Mutating a helical minibinder against an FHA domain

The target was an FHA domain-containing protein from Planctomycetota; the sequence used may represent just one domain. Its binding site consisted mostly of loops, presenting two arginines, a run of leucines, several small polar side chains and a cluster of acids.

Target sequence: MARLILKSAVFAEGDIELSEFDLPVTLGRSHRADITINDLLLSRIHAKIGLGANGGFEIIDNESTNLTIVNNQDIDRVRLKTGDCILLGDTEIFVEIDAPEIDTHEKTTRELPLLNPREPVDPQ

Starting binder, 66 residues: NIPGETKEEKLKRTLLHIIDTFLDSVSLVIRHMLAGGEEEREKYIKMLIRIEINFIKRVIKRIKNN

The two are predicted to dock like this:
């Protein structure tokens, strides 16, 4: 199971880790958002992260006033990948996607355990 | 998405949401500007200008793409 890791200087408790089971999550200035960001230029519910139709994590702008910018482009909806920079207002959020290697029993080059629901996830 | 909603009804709903969000943003920044000191006023004025420009861009985009 893939994990989405959001990294930002504004996250006082450390990186935010999400799995597909946590989605959708909202980001915004309001404490009603799932992820609250203290930035005056954010809308109350600014953007949403969800699972795309073809899998993968995507970010969707919620008709924000100051737009959702990914890699210097204002977007309505885009699939996220490791290395993406999300800009909401003046807040930068960096994306890392930690996909478990799916190991076959005969594959020797990448023998990693499957990510499964039994692994504890740090609460954020 | 509202089931049975026409294209025109969706545009109206979307534009009203955009307007509401814009007014909330302006109100918030003005309240902070009035609560802060003189030295921070230029910062908040720049925020208000940025909010206005982005609001106009959003409205134009939605009208053109309807």
């Amino acid at each position: 199971m893939a994990r989405l890791i959001l990294k930002s200087a504004v996250f006082a408790e450390g990186d935010i880790e999400l799995s597909e089971f946590d989605l959708p999550v909202t980001l915004g200035r309001s404490h009603r958002a799932d992820i609250t960001i203290n930035d005056l230029l954010l809308s109350r519910i600014h953007a949403k992260i969800g699972l795309g139709a073809n899998g993968g994590f995507e970010i969707i702008d919620n008709e924000s006033t100051n737009l959702t910018i990914v890699n210097n482009q204002d977007i309505d909806r885009v699939r996220l990948k490791t290395g993406d920079c999300i800009l909401l207002g003046d807040t930068e959020i960096f994306v890392e996607i930690d996909a478990p290697e799916i190991d076959t029993h005969e594959k020797t080059t990448r023998e990693l355990p499957l990510l499964n629901p039994r692994e504890p996830v740090d609460p954020q | 998405n509202i089931p049975g909603e026409t294209k025109e009804e969706k545009l109206k709903r979307t534009l009203l949401h955009i307007i509401d969000t814009f007014l909330d943003s302006v109100s918030l920044v003005i309240r902070h500007m009035l609560a802060g000191g003189e030295e921070e006023r230029e910062k908040y004025i720049k925020m208000l200008i940025r909010i206005e420009i982005n609001f106009i861009k959003r409205v134009i985009k939605r009208i053109k793409n309807n």

The binder met this site with two helices, and each round mutated the working design, meaning the best one so far. All structures and outcomes were computed, and none was measured experimentally.

Round 1 tried Ile51→Tyr + Arg58→Glu + Arg62→Tyr in the second helix. Predicted binding trailed the working design's by far, and no reliable pose emerged. Both arginines had paired with target Glu63 and Asp76, so charge repulsion from the new glutamate was one plausible cause.

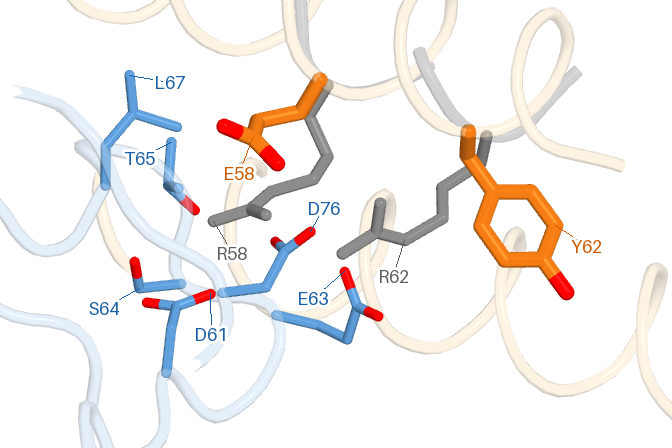
Arg58→Glu and Arg62→Tyr overlaid on the earlier pose near target Asp61, Glu63 and Asp76, with old side chains gray, new ones orange and target residues blue. Only one of the repeated predictions is pictured each time, with dashes for its possible hydrogen bonds; the text follows the consensus of the predictions, so the two can differ.

In round 2, Asp20→Glu + His32→Tyr + Asn54→Ser pushed predicted binding sharply downward. The original residues had contacted target Arg44, Leu40 and Asn66, respectively. Without a trustworthy pose, the damage could not be traced.

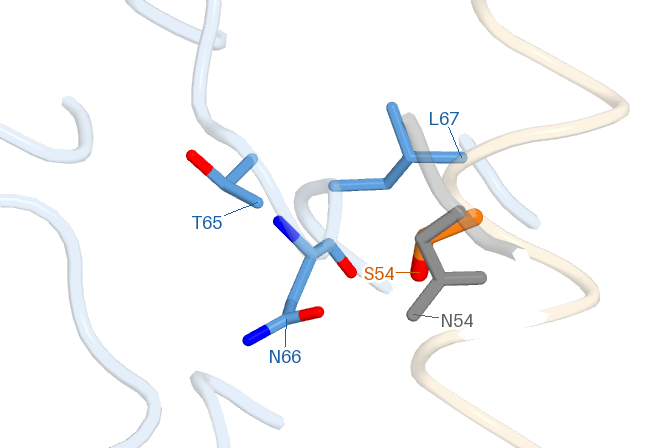
Asn54→Ser beside target Thr65, Asn66 and Leu67.

With Leu28→Tyr + Met47→Val + Ile51→Thr in round 3, the modelled grip neither tightened nor loosened appreciably. Binder Tyr28 still lay against target Arg29 and Leu40, and Val47 against target Leu40 and Leu41. Binder Thr51 traded packing for a hydrogen bond to target Asn66, suggesting some latitude here.

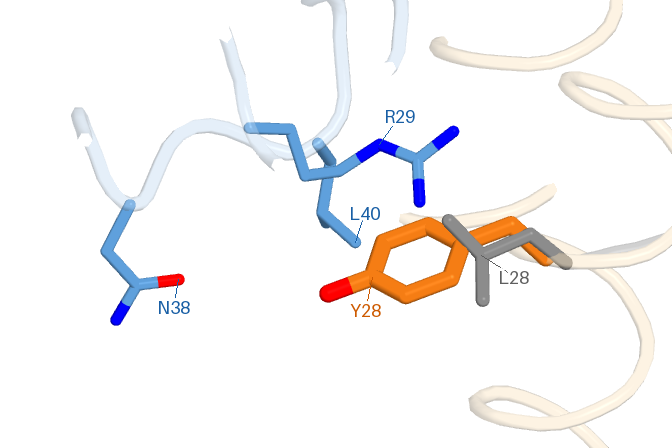
Leu28→Tyr near target Arg29 and Leu40, with the old binder overlaid on the new pose.

Round 4 brought Thr14→Ser + Ile18→Tyr + Asp24→Asn in the first helix, and predicted binding fell far behind. Binder Ser14 only grazed target Glu63, though Tyr18 still packed there. Neutral Asn24 lost the aspartate's salt bridges to target Arg29 and Arg44, a likely contributor.

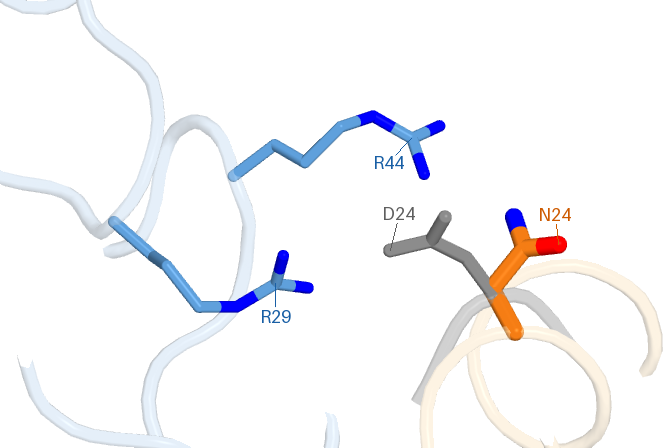
Asp24→Asn facing target Arg29 and Arg44.

In round 5, Arg58→Tyr alone drove computed binding steeply downward. The arginine had bridged target Asp61, Glu63 and Asp76 and hydrogen-bonded to Ser64. Tyrosine kept only the packing on Glu63, implying that this acidic pocket needed a positive hydrogen-bond donor.

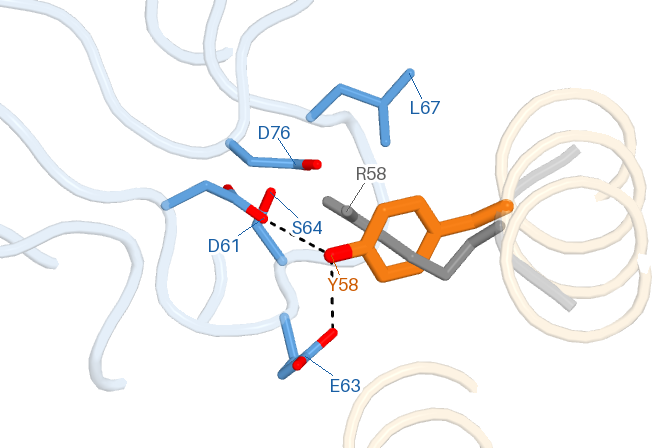
Arg58→Tyr among target Asp61, Glu63, Ser64 and Asp76.

Round 6 tested Asp24→Glu + Tyr44→Trp + Arg62→Tyr, and the predicted grip loosened greatly. Binder Glu24 kept the salt bridge to target Arg44 but lost Arg29, while Trp44 still touched target Leu40. Binder Tyr62 made no lasting contact, forfeiting two salt bridges. Either loss could have mattered.

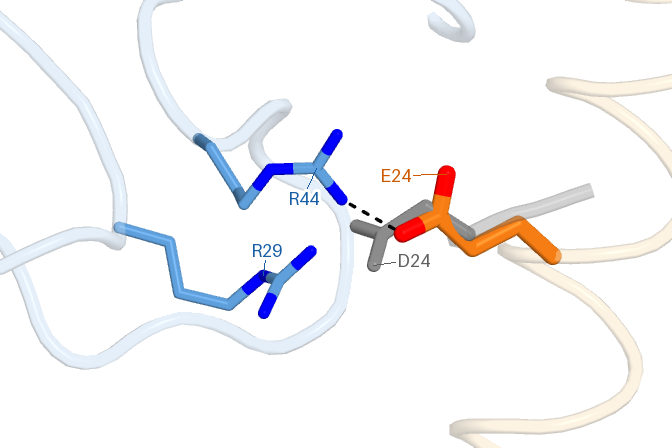
Asp24→Glu beside target Arg29 and Arg44.

Round 7 combined Thr14→Val + Ile18→Val + Tyr44→Arg. Computed binding lagged far behind the working design's. The first two positions had rested on target Glu63 and the third on target Leu40, but no dependable pose was available to explain the drop.

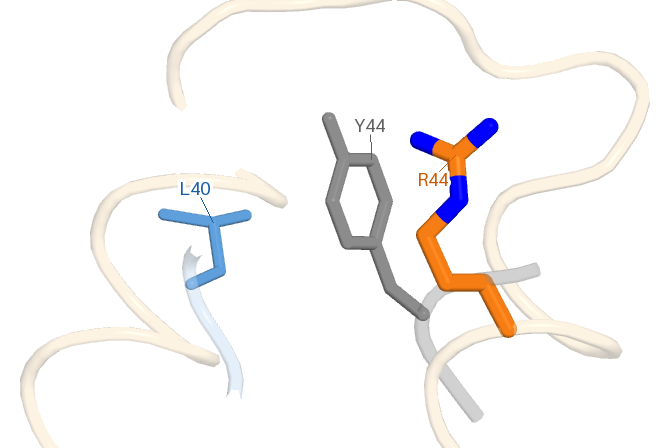
Tyr44→Arg near target Leu40, overlaid on the earlier pose.

In round 8, His17→Asn pushed predicted binding downward. This first-helix histidine had hydrogen-bonded to the backbone of target Asn62 and leaned on Glu63. Asparagine held neither contact, perhaps because its reach was shorter.

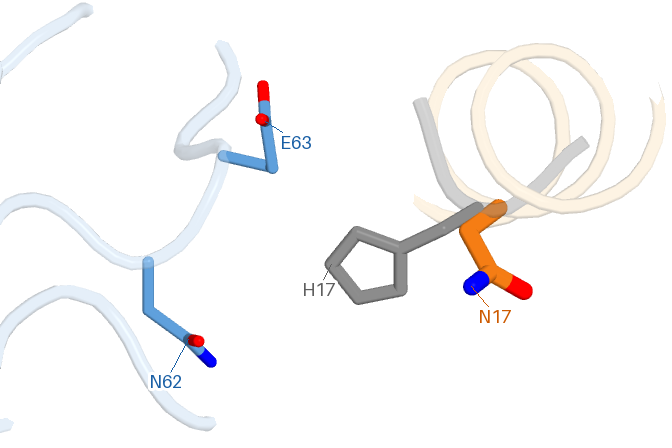
His17→Asn near target Asn62 and Glu63.

With Asn54→Met in round 9, the modelled grip loosened substantially. Methionine still packed against target Asn66 and Leu67 but lost the hydrogen bond to Asn66, and binder Arg58 lost one to target Ser64. Packing apparently could not replace the amide's polar fit.

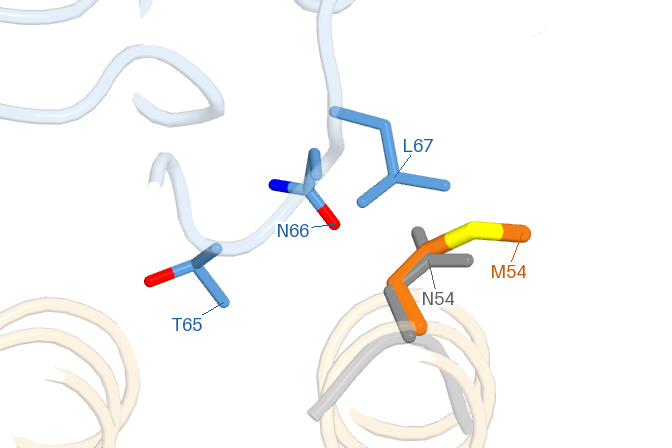
Asn54→Met against target Asn66 and Leu67.

Round 10 tried Ile18→Leu, and predicted binding resembled the working design's. Either isomer packed on target Glu63, and hydrogen bonds gained elsewhere may have offset the few contacts lost.

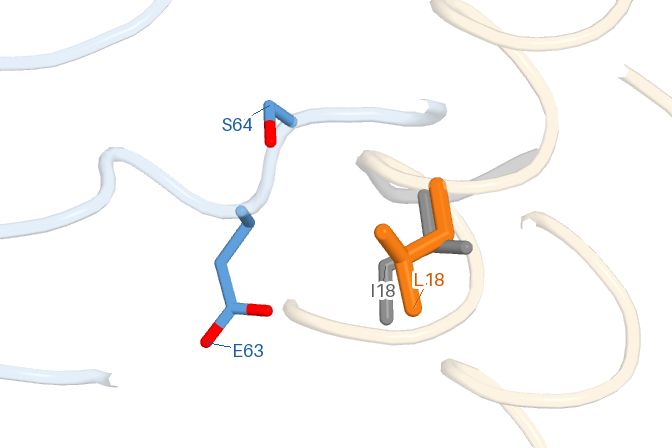
Ile18→Leu beside target Glu63 and Ser64.

In round 11, Phe22→Ile sent computed binding downward. Both side chains merely brushed target Thr65, so the contacts did not explain this. The ring may have supported the binder's own fold.

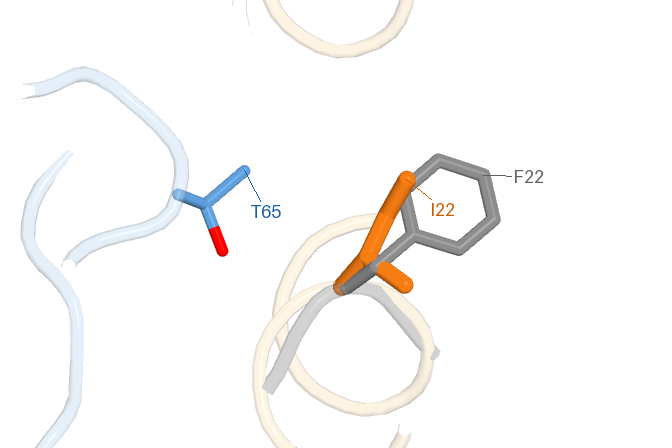
Phe22→Ile near target Thr65.

Round 12 introduced Leu28→Asp + His32→Val + Lys61→Asp, and the predicted grip stayed about the same. Binder Asp28 gained salt bridges to target Arg29 and Arg44, while Val32 kept touching target Leu40. Binder position 61 lost its bridge to target Asp76, but binder Lys57 found target Asp74. Gains and losses may have cancelled.

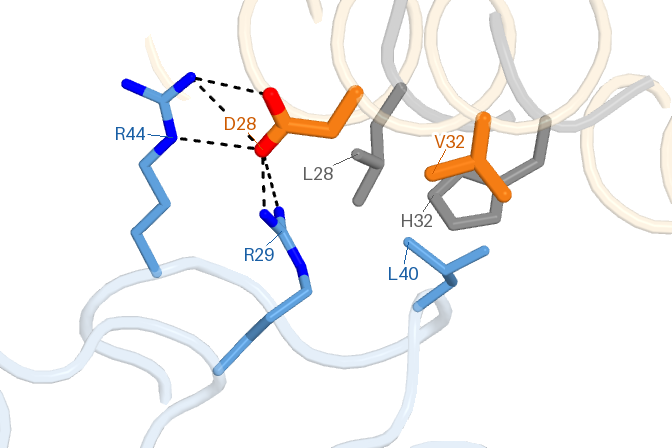
Leu28→Asp and His32→Val near target Arg29, Leu40 and Arg44.

For Arg62→Lys in round 13, modelled binding roughly matched the working design's. Lysine kept the salt bridge to target Glu63 and gave up the one to Asp76, suggesting that one charge pair sufficed here.

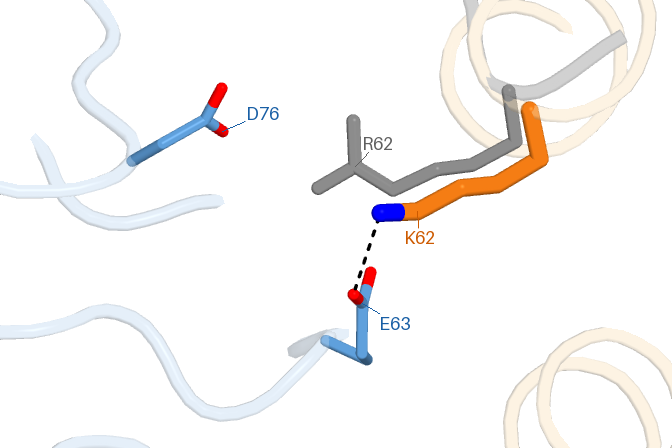
Arg62→Lys facing target Glu63 and Asp76.

In round 14, Arg50→Lys + Ile51→Leu + Arg62→Asn pushed predicted binding far downward. Binder Lys50 still paired with target Asp90, and Leu51 kept target Leu41 but lost Thr65. The new asparagine made neither of the arginine's salt bridges, and binder Arg58 also let go of target Asp76. Weaker pairing with the acids was a reasonable, unproven explanation.

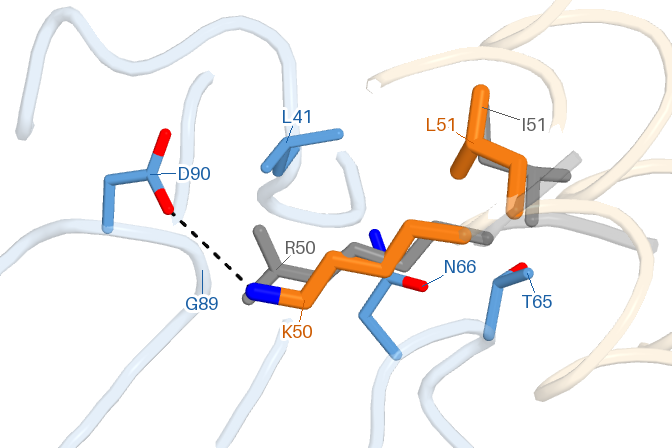
Arg50→Lys and Ile51→Leu near target Leu41, Thr65 and Asp90.

With Ser25→Leu in round 15, the predicted grip tightened. This first-helix serine had scarcely reached target Thr65, whereas leucine packed against Leu41, Leu42 and Thr65. Filling that largely hydrophobic space apparently outweighed contacts lost at binder positions 21, 44 and 51. This variant became the working design.

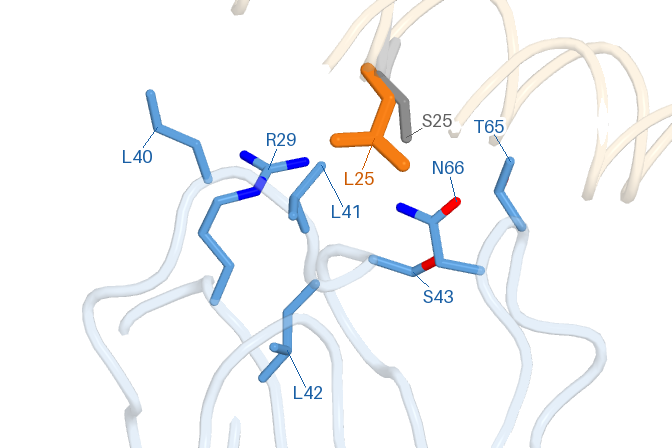
Ser25→Leu among target Leu41, Leu42 and Thr65.

Round 16 added Lys10→Arg + Thr21→Asp + Lys46→Arg, and predicted binding surpassed the Leu25 design's. Binder Thr21 had simply packed on target Ser43. Aspartate added hydrogen bonds to target Ser43 and Thr65 and a salt bridge to Arg44. Binder positions 10 and 46 made no steady target contact before or after, so the aspartate was the likeliest contributor, though it was never tested alone. All three mutations were carried forward.

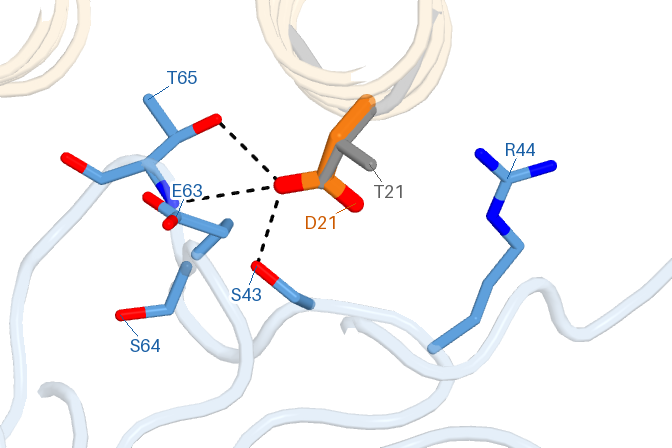
Thr21→Asp near target Ser43, Arg44 and Thr65, with the old binder overlaid on the new pose.

In round 17, Ile18→Met left computed binding basically unmoved. Both residues only skimmed target Glu63 and Thr65, which probably left little to gain or lose. The mutation was not kept.

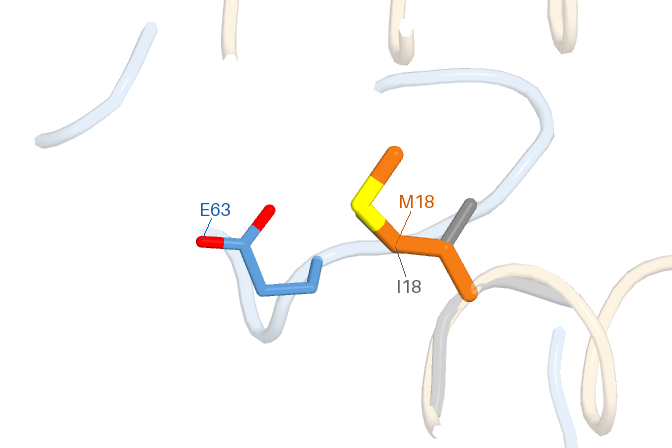
Ile18→Met near target Glu63.

The best design overall was therefore that of round 16, carrying Lys10→Arg + Thr21→Asp + Ser25→Leu + Lys46→Arg. It was predicted to bind better than the starting design, with a confidently modelled interface.

Final sequence: NIPGETKEERLKRTLLHIIDDFLDLVSLVIRHMLAGGEEEREKYIRMLIRIEINFIKRVIKRIKNN

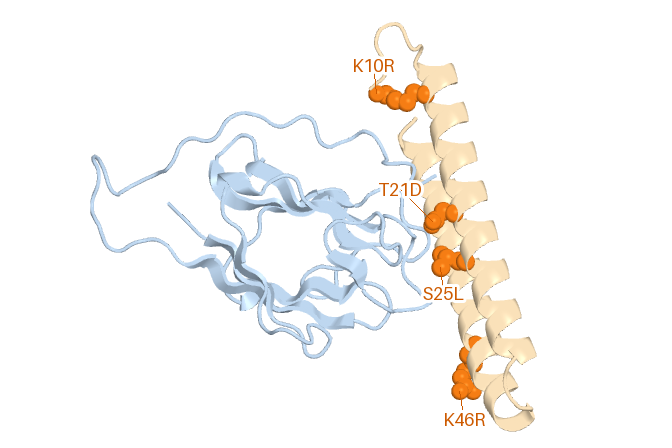
The final complex, with the target pale blue, the binder pale orange and side chains that differ from the start as orange spheres.

Taken together, the predictions favored a binder that matched each patch of the site. Facing target Arg29 and Arg44, they favored acids, with aspartates at binder positions 20, 21 and 24. Against the target's leucines, they favored leucine at binder position 25, while positions 28, 32, 47 and 51 accepted some substitutions in combination. The target's acidic cluster called for binder Arg58 and probably a positive residue at 62, and binder Arg50 paired with target Asp90. Binder His17 and Asn54 supplied hydrogen bonds to target Asn62 and Asn66, and binder Phe22 was worth keeping despite its sparse contact.

The predictions argued against swapping these charged or hydrogen-bonding side chains for ones that could only pack, most clearly at binder positions 54 and 58, and against replacing His17 with a shorter residue. Changing Asp24 or removing the charge at binder position 62 also looked risky, although that evidence came only from combined mutations.